The target is Speriolin C-terminal domain-containing protein from Euechinoidea, possibly a single domain of it: MASPDTIIFGEVAFQLERVVLSRVFRGGSKQLTGYTLSNMEKMIQSHYDNHERPMLGRQLDEIEGELHMCGWDRDYHPGLVAHLIKKFGTFPTNTKAKSAARKRGWTEPQALKEEVLWRIPKEYIHDMIIILDCFFYLSEKYNISLFTW

The starting antibody Fv, numbered sequentially along each chain, was: VH: QVQLVQSGAEVKKPGSSVKVSCKASGGSVSIHRLSWVRQAPGQGLEWMGWIIALLDKINYAQKFQGRVIITADESSNTAYMELNSLKSEDTAVYYCAKQFYEVTLRGGRYFYELTVIWGQGTMVTVSS VL: DIVLTQTPLSLPVSLGDQASISCRSSQSLLSSYRYTYLHWYLQKPGQSPKLLIYKVSNRQSGVPDRFSGSGSGTDFTLKISRVEAEDLGVYFCSQYGKGGRETFGAGTKLELK

Modelled complex:
């Protein structure tokens, strides 16, 4: 159903989600199964004790401040990420995502950005720019290899 | 440019209902938060609720919970606010407002600006 | 719900005066995410509100630089360095909180003496 041309919309959203979760929950004691951008605060309160909660809360505040500089809206974009993942899908593995990126010439952030924005339906363009800028900002700042460019 | 055009003024009897429409142009009614705010004559602004239709998210002010229904119709690009069991104190101008980031490209950089666009308002008068 | 208290409720001025409007919140707006959704609107007679300042201090495009916003935590201020006739009207502060709830201040009427 989904092709590599449209799966990339969901995959970028998914990769951003995983990067953010890895930053917020770094040093934490729990697996991140079922965690999303929308439920982070709830998971901090319900799955961690008073020993870990302050550290995770500070890390959440830190990342949200950084995303905010890229235009992130904490009450909108987490839900949009979930919507994009559901609507467009993701590659089954990181290997498939990397392979698709190489085959399509998405080896640099600017090239990926141009390819995504050219293809995505116009109603998503403004928010996809925000998602992509968040994605590239975090990758550069934290040396996190998303597609192993 | 995004614009919001609301339905015309209405005169209603106590106990009845009103449904105000808010048609968007130049942007989608469903993608970003769309709020409903009212203003009684000579009074301040009072938030009633918002919808993010794309995300199936709705939030109502507690004062209006149970009396207000906020919806959106993507095919007509129109949002609606229905207020039930009208009382004379519901006489007000009802506004829709759409909040989103505008993104512009200047000198090879993207700039992000929070934007709020308001409809023209709909006067609803509740009287015997 | 967070209550926003504006002072003064009426601010008579002469053209060219500096004007200062306060908005105080019943709870700190700072603590959630290192940023504050505290906005300022101007409503001229017979018109819809128009956004002037968003997130405390950011001017909307087209808003003259005589408008400035400042503050943090619970105390916020809108200043107009030199009031012009087009600045007359009612100013509202608003906030958008962590629970997704919006509130507005009662308004400050900027009017000629």
């Amino acid at each position: 159903m989904a092709s590599p041309d449209t799966i990339i919309f969901g995959e970028v959203a998914f990769q951003l989600e995983r990067v953010v979760l890895s930053r917020v929950f770094r040093g934490g004691s729990k697996q991140l199964t079922g965690y999303t951008l929308s439920n982070m605060e709830k998971m901090i309160q319900s799955h961690y004790d008073n020993h870990e909660r302050p550290m995770l809360g500070r890390q959440l505040d830190e990342i949200e401040g950084e995303l905010h500089m890229c235009g992130w809206d904490r009450d909108y974009h987490p839900g949009l990420v979930a919507h994009l993942i559901k609507k467009f899908g993701t590659f089954p593995t990181n290997t498939k995502a990397k392979s698709a990126a190489r085959k399509r010439g998405w080896t640099e952030p600017q090239a990926l950005k141009e390819e995504v924005l050219w293809r995505i339906p116009k109603e998503y363009i403004h928010d996809m720019i925000i998602i992509l800028d968040c994605f590239f900002y975090l990758s550069e700042k934290y040396n996190i290899s998303l597609f192993t460019w | 440019q995004v614009q919001l055009v609301q339905s015309g003024a209405e005169v209603k009897k106590p106990g009845s209902s009103v449904k105000v429409s808010c048609k968007a142009s130049g942007g989608s009614v469903s993608i970003h938060r769309l709020s409903w705010v009212r203003q009684a004559p000579g009074q301040g602004l009072e938030w009633m609720g918002w919808i993010i239709a794309l995300l199936d998210k709705i939030n109502y002010a507690q004062k209006f919970q149970g009396r207000v229904i906020i919806t959106a119709d993507e095919s007509s690009n129109t949002a609606y606010m229905e207020l039930n069991s009208l009382k004379s104190e519901d006489t007000a101008v009802y506004y829709c407002a759409k909040q989103f980031y505008e993104v512009t490209l200047r000198g090879g950089r993207y700039f992000y600006e929070l934007t709020v666009i308001w409809g023209q308002g709909t006067m609803v008068t509740v009287s015997s | 719900d967070i209550v926003l208290t504006q002072t003064p409720l009426s601010l008579p001025v002469s053209l060219g005066d500096q004007a200062s409007i306060s908005c105080r919140s019943s709870q700190s707006l700072l603590s959630s995410y290192r940023y504050t959704y505290l906005h300022w609107y101007l409503q001229k007679p017979g018109q819809s509100p128009k956004l002037l300042i968003y997130k405390v201090s950011n001017r909307q495009s087209g808003v003259p630089d005589r408008f400035s916003g400042s503050g943090s935590g619970t105390d916020f201020t809108l200043k107009i360095s030199r009031v012009e006739a087009e600045d007359l009207g009612v100013y509202f502060c608003s906030q958008y909180g962590k629970g997704g709830r919006e509130t507005f201040g009662a308004g400050t009427k900027l009017e000629l003496k």

Every structure and every effect on binding described here came from computation rather than experiment.

The first design combined heavy-chain H32G and K57E, and predicted affinity fell. H32 had rested against target Y76 and hydrogen-bonded to target D127, while K57 had bonded to the backbone of target D75. The variant could not be placed reliably, but glycine offers no side chain, and glutamate would bring a negative charge near an aspartate.

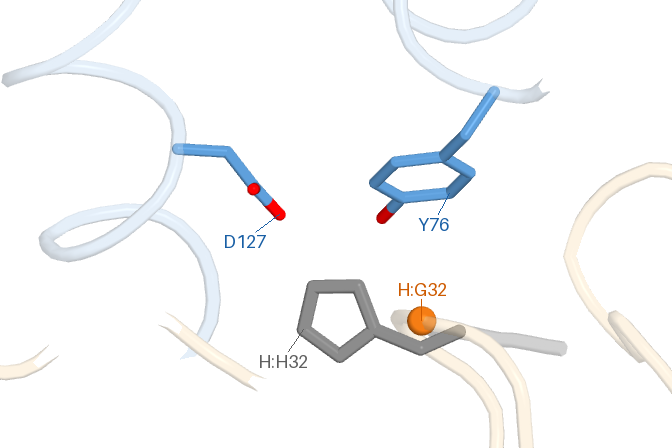
Heavy-chain H32G beside target Y76 and D127, with the old side chain gray, the new orange and target residues blue. In every panel, a dashed line is a polar contact in that particular model; the text goes by what most predictions agree on, which may be fewer bonds.

Heavy-chain L54Y and Y110W, with light-chain Y96F and K98N, were predicted to be very damaging. L54 had lain against target H83, and Y110 against target K113 and I129; K98 had no stable partner. The new binding geometry was uncertain. Larger rings may have crowded the interface, and phenylalanine lacks the hydroxyl that Y96 could offer in its hydrogen bond to target D75.

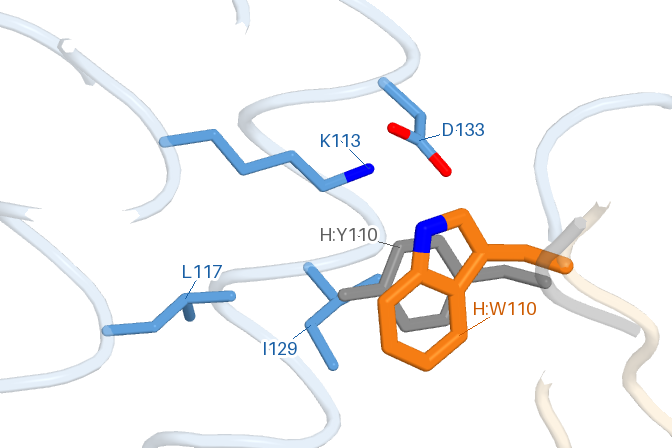
Heavy-chain Y110W, laid onto the earlier design's pose, with target K113, L117, I129 and D133.

Predicted affinity fell sharply with heavy-chain I31R and H32N plus light-chain S31D and Y96F. I31 had touched target E123 and made a backbone hydrogen bond to target Y76, H32 had engaged target Y76 and D127, and S31 had been free. No dependable complex emerged, so the cause stayed open, although the Y96 hydroxyl was again missing.

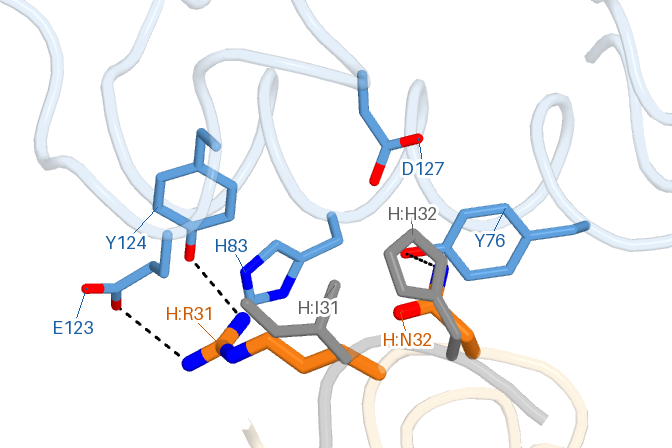
Heavy-chain I31R and H32N with target Y76, H83, E123, Y124 and D127.

Heavy-chain H32N with light-chain Y33D, R34G and K98Y was expected to reduce affinity. Y33 had leaned on target E64 and R74, whereas R34 and K98 had no lasting contacts. The new arrangement was unresolved, but adding an aspartate and removing positive charges may have suited this acidic surface poorly.

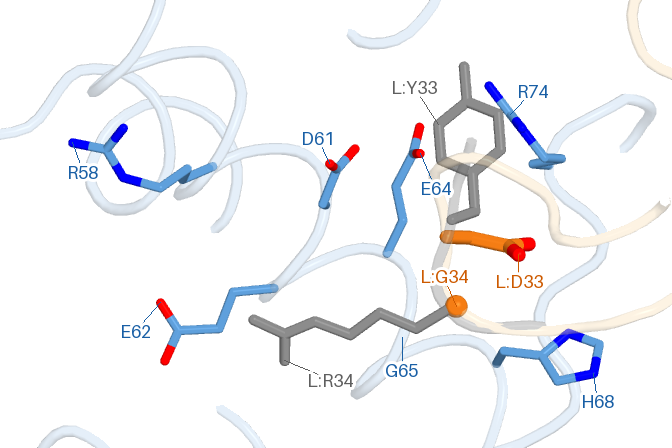
Light-chain Y33D and R34G with target R58, D61, E62, E64, G65, H68 and R74.

The next design, heavy-chain I31T and L54G with light-chain Y35W and Y96F, was predicted to be very harmful. It shortened the heavy-chain side chains facing target E123 and H83, enlarged the light-chain ring on target H68, and removed the hydroxyl near target D75. Its position on the target was unclear. Y96F had accompanied every large loss so far, though never alone.

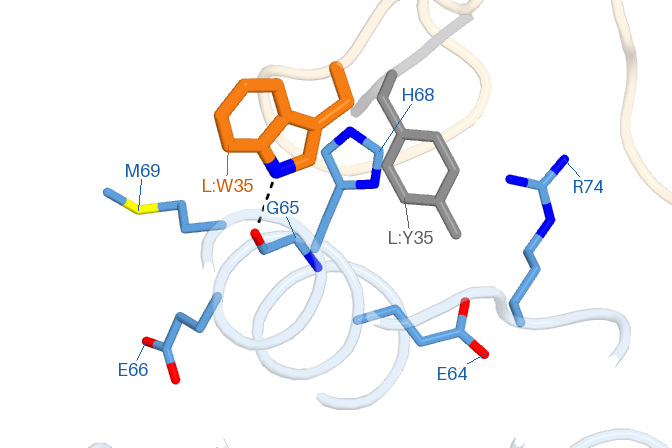
Light-chain Y35W with target E64, G65, E66, H68, M69 and R74.

Pairing heavy-chain L55R with light-chain Y35Q was expected to reduce affinity greatly. L55 had covered target Y76 and G79, and Y35 had met target H68. The variant had no trustworthy placement; plausibly, flexible polar side chains were poor replacements at these packing sites.

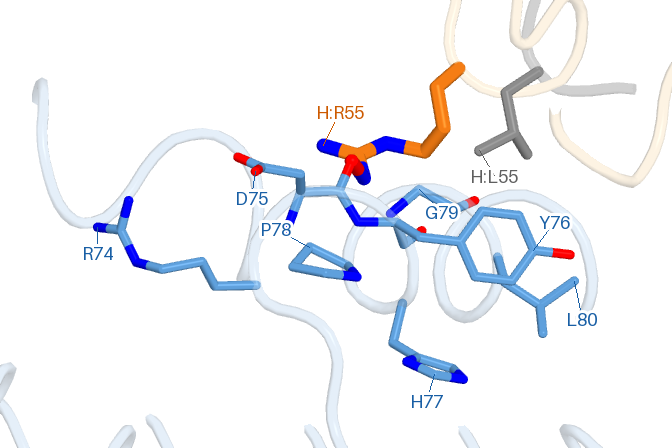
Heavy-chain L55R with target R74, D75, Y76, H77, P78, G79 and L80.

With heavy-chain L55V and light-chain S32K, predicted affinity rose sharply. The smaller valine kept the contacts with target Y76 and G79. Where serine had only grazed target D61, lysine formed a salt bridge, and as the binder shifted, light-chain Y33 gained a hydrogen bond to D61 too. Charge pairing offered a likely explanation, though neither substitution was tested alone. This design became the baseline.

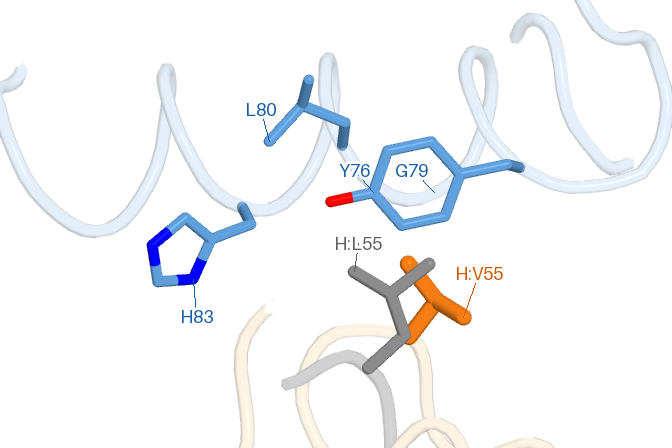
Heavy-chain L55V with target Y76, G79, L80 and H83.

Heavy-chain I31N and V103I were together predicted to be helpful. Residue 31 gave up its backbone bond to target Y76 and its packing on target E123 and Y124, merely brushing Y76. Residue 103 moved from target I125 and H126 to H126, I129 and I130, a greasy helical patch that may suit the longer isoleucine.

The binder shifted again. In the heavy chain, R33 gained a salt bridge to target D73, and W50 and I52 reached target D75, while Y101 and Y112 left target H126 and Y110 left target L117. Both substitutions entered the baseline.

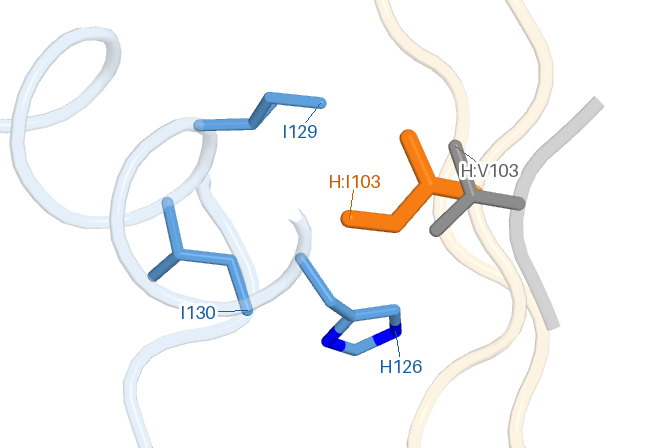
Heavy-chain V103I, with the old binder laid onto the new pose, beside target H126, I129 and I130.

Heavy-chain H32N and V55L with light-chain Y37D and K98Y were predicted to be tolerated, leaving affinity about level. N32 kept target Y76, and L55 kept Y76 and G79 but lost target L80. D37 abandoned target H68, and Y98 replaced salt bridges to target E41 and D61 with a hydrogen bond to E41. Light-chain K32, which had drifted from D61, paired with it again, perhaps compensating. The baseline was unchanged.

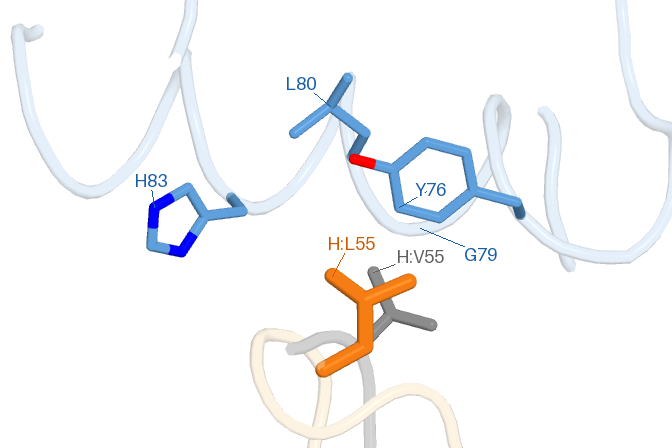
Heavy-chain V55L with target Y76, G79, L80 and H83.

Predicted affinity fell with heavy-chain L54R and light-chain K55R. R54 retained target H83 but lost target Y76, and R55 touched target H68 without the lysine's hydrogen bond. The salt bridge from heavy-chain R33 to target D73 also disappeared. A new bond from heavy-chain Y112 to the target C70 backbone apparently could not offset these losses.

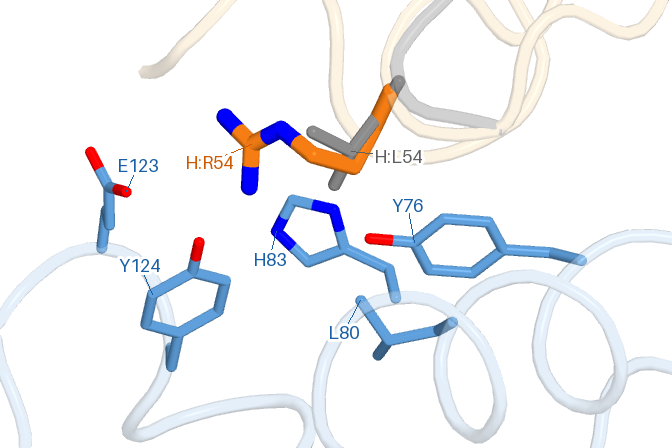
Heavy-chain L54R with target Y76, L80, H83, E123 and Y124.

Heavy-chain V55N with light-chain Y33W, R34Y and Y96R was predicted to be highly damaging. N55 traded packing on target Y76 and L80 for hydrogen bonds to target D75 and Y76. W33 kept target D61 and E62, and residue 34 stayed free. Despite its complementary charge, R96 scarcely reached D75, suggesting that tyrosine's shape and bonding geometry mattered. Heavy-chain Y110 also lost target K113 and I129.

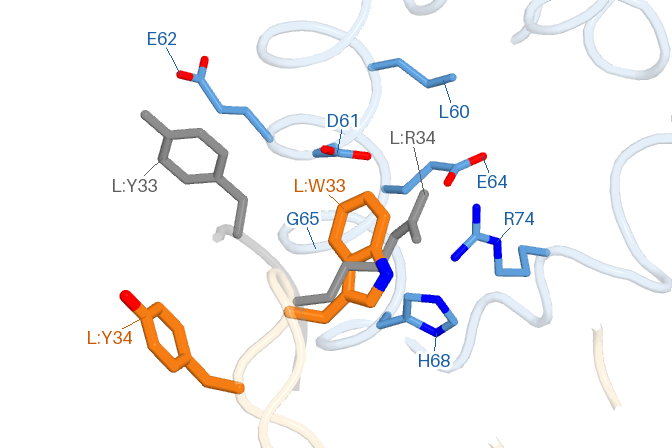
Light-chain Y33W and R34Y with target L60, D61, E62, E64, G65, H68 and R74.

A steep fall in predicted affinity followed heavy-chain N31L and Y110F with light-chain K32Y and G99V. L31 gained target E123 and Y32 reached target D61, but F110 kept only target I129, losing K113 and D133. A hydroxyl may help the ring sit among those charged residues. V99 lost glycine's faint contact with target R74, and the backbone bond from nearby light-chain G97 to R74 vanished.

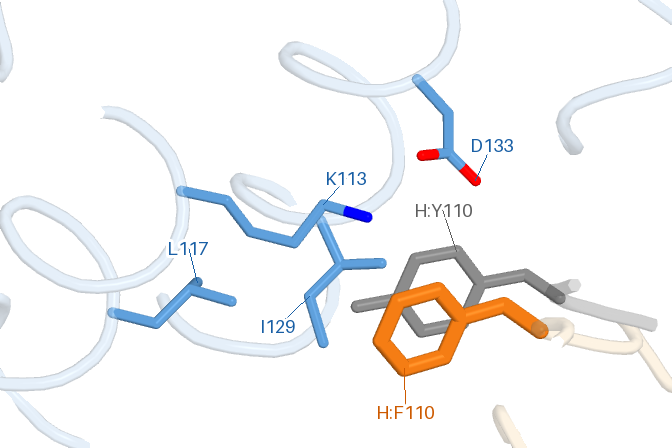
Heavy-chain Y110F with target K113, L117, I129 and D133.

Heavy-chain L54Q and E102N with light-chain Y37W and G97V were expected to reduce affinity severely. Q54 exchanged packing on target Y76 and H83 for a hydrogen bond to Y76, while N102 lost a marginal contact with target H126. W37 still touched target H68 but no longer bonded to it. V97 lost the backbone bond to target R74, and neighboring Y96 lost its packing on target D75, so a branched residue may have distorted this loop.

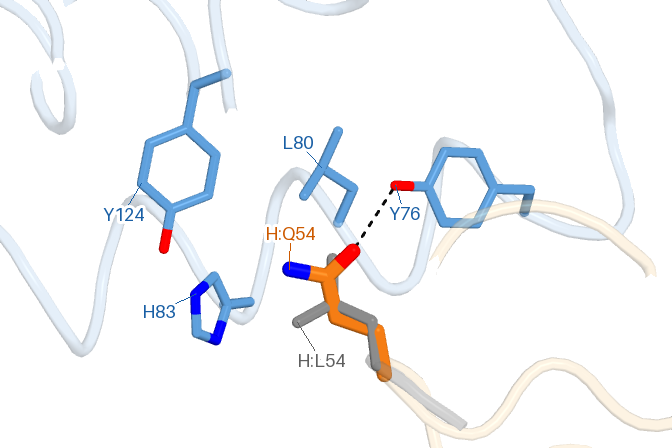
Heavy-chain L54Q with target Y76, L80, H83 and Y124.

Heavy-chain N31L, R33K and I52Q with light-chain K55A were predicted to be strongly harmful. L31 again reached target E123, but K33 did not preserve the salt bridge to target D73, Q52 kept target Y76 while losing D75, and A55 lost target H68 entirely. Heavy-chain W50 and I103 also withdrew from target D75 and I130, respectively, leaving no single obvious cause.

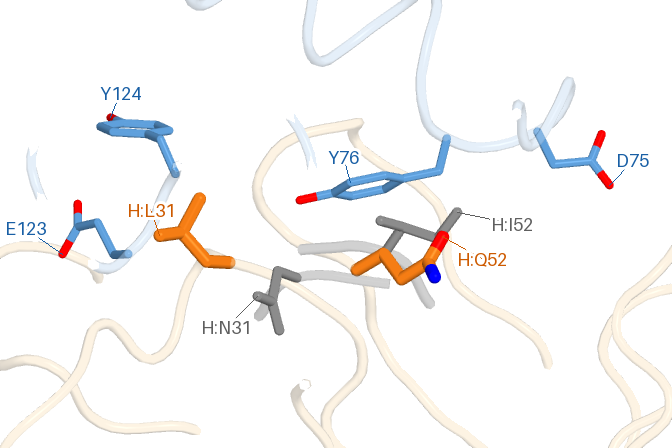
Heavy-chain I52Q and N31L with target D75, Y76, E123 and Y124.

Heavy-chain I103V with light-chain K98Y lowered predicted affinity. Valine kept target H126 and I129 and added a backbone bond to H126, but fell short of I130. Y98 lost the salt bridges to target E41 and D61, and its neighbors Y96 and G97 loosened from target D75 and R74. Since K98Y had appeared in a tolerated design, the shorter residue 103 was a reasonable suspect, though the backgrounds differed.

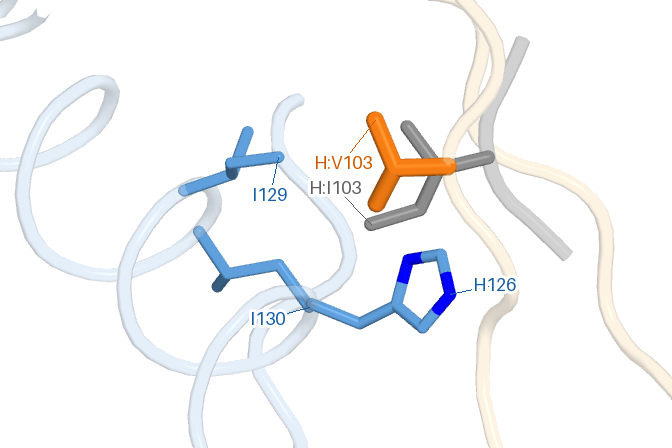
Heavy-chain I103V with target H126, I129 and I130.

Heavy-chain H32N and E102K with light-chain S31Q and Y33N were expected to enhance affinity. N32 stayed on target Y76, and K102 had no steady partner, although reversing its charge may have suited the acidic surroundings. Q31 reached target R74 with a hydrogen bond that serine had not made, and N33 moved from target D61 and E62 to E64. Heavy-chain N31 gained a bond to Y76, and heavy-chain Y101 moved from target G71 to H68, where light-chain Y37 lost its hydrogen bond. The combination became the baseline, with no substitution individually credited.

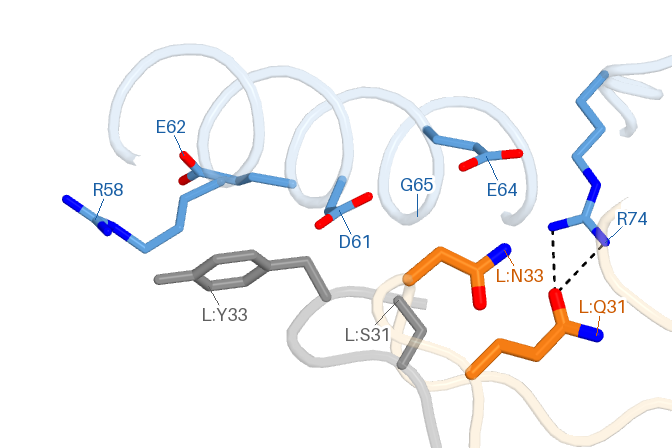
Light-chain Y33N and S31Q with target R58, D61, E62, E64, G65 and R74.

That design was the best overall, with a confidently modelled interface and predicted affinity far above the start. It carried heavy-chain I31N, H32N, L55V, E102K and V103I, and light-chain S31Q, S32K and Y33N.

Its sequence was: VH: QVQLVQSGAEVKKPGSSVKVSCKASGGSVSNNRLSWVRQAPGQGLEWMGWIIALVDKINYAQKFQGRVIITADESSNTAYMELNSLKSEDTAVYYCAKQFYKITLRGGRYFYELTVIWGQGTMVTVSS VL: DIVLTQTPLSLPVSLGDQASISCRSSQSLLQKNRYTYLHWYLQKPGQSPKLLIYKVSNRQSGVPDRFSGSGSGTDFTLKISRVEAEDLGVYFCSQYGKGGRETFGAGTKLELK

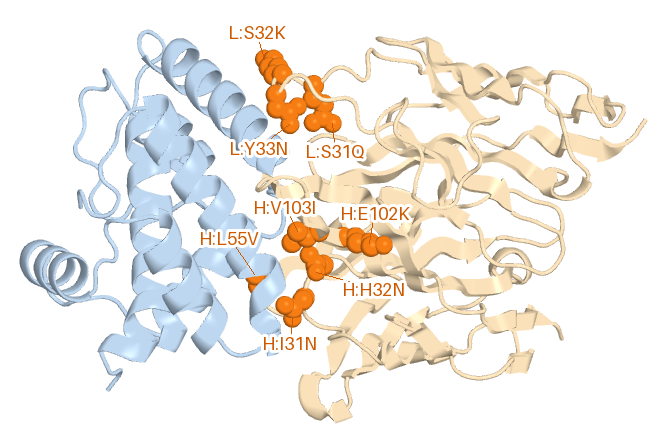
The final complex, with the target pale blue, the binder pale orange and side chains that differ from the start as orange spheres.

The predictions, all drawn from combined substitutions, favored nonpolar heavy-chain side chains around target Y76, G79 and H83: isoleucine at 52, leucine at 54 and valine or leucine at 55. Against the target helix bearing I129, I130 and D133, they favored heavy-chain I103 with tyrosines at 110 and 112.

On the polar side, they favored hydrogen bonds to target D75 from heavy-chain K57 and light-chain Y96, and to target R74 from light-chain Q31 and the G97 backbone. Light-chain lysines at 32 and 98 suited target D61, while light-chain Y35 and K55 held target H68. The changes to avoid, judging from designs with lower predicted affinity, were polar replacements at heavy-chain 52, 54 or 55, replacing heavy-chain Y110 or light-chain Y96, and adding bulk at light-chain G97 or G99.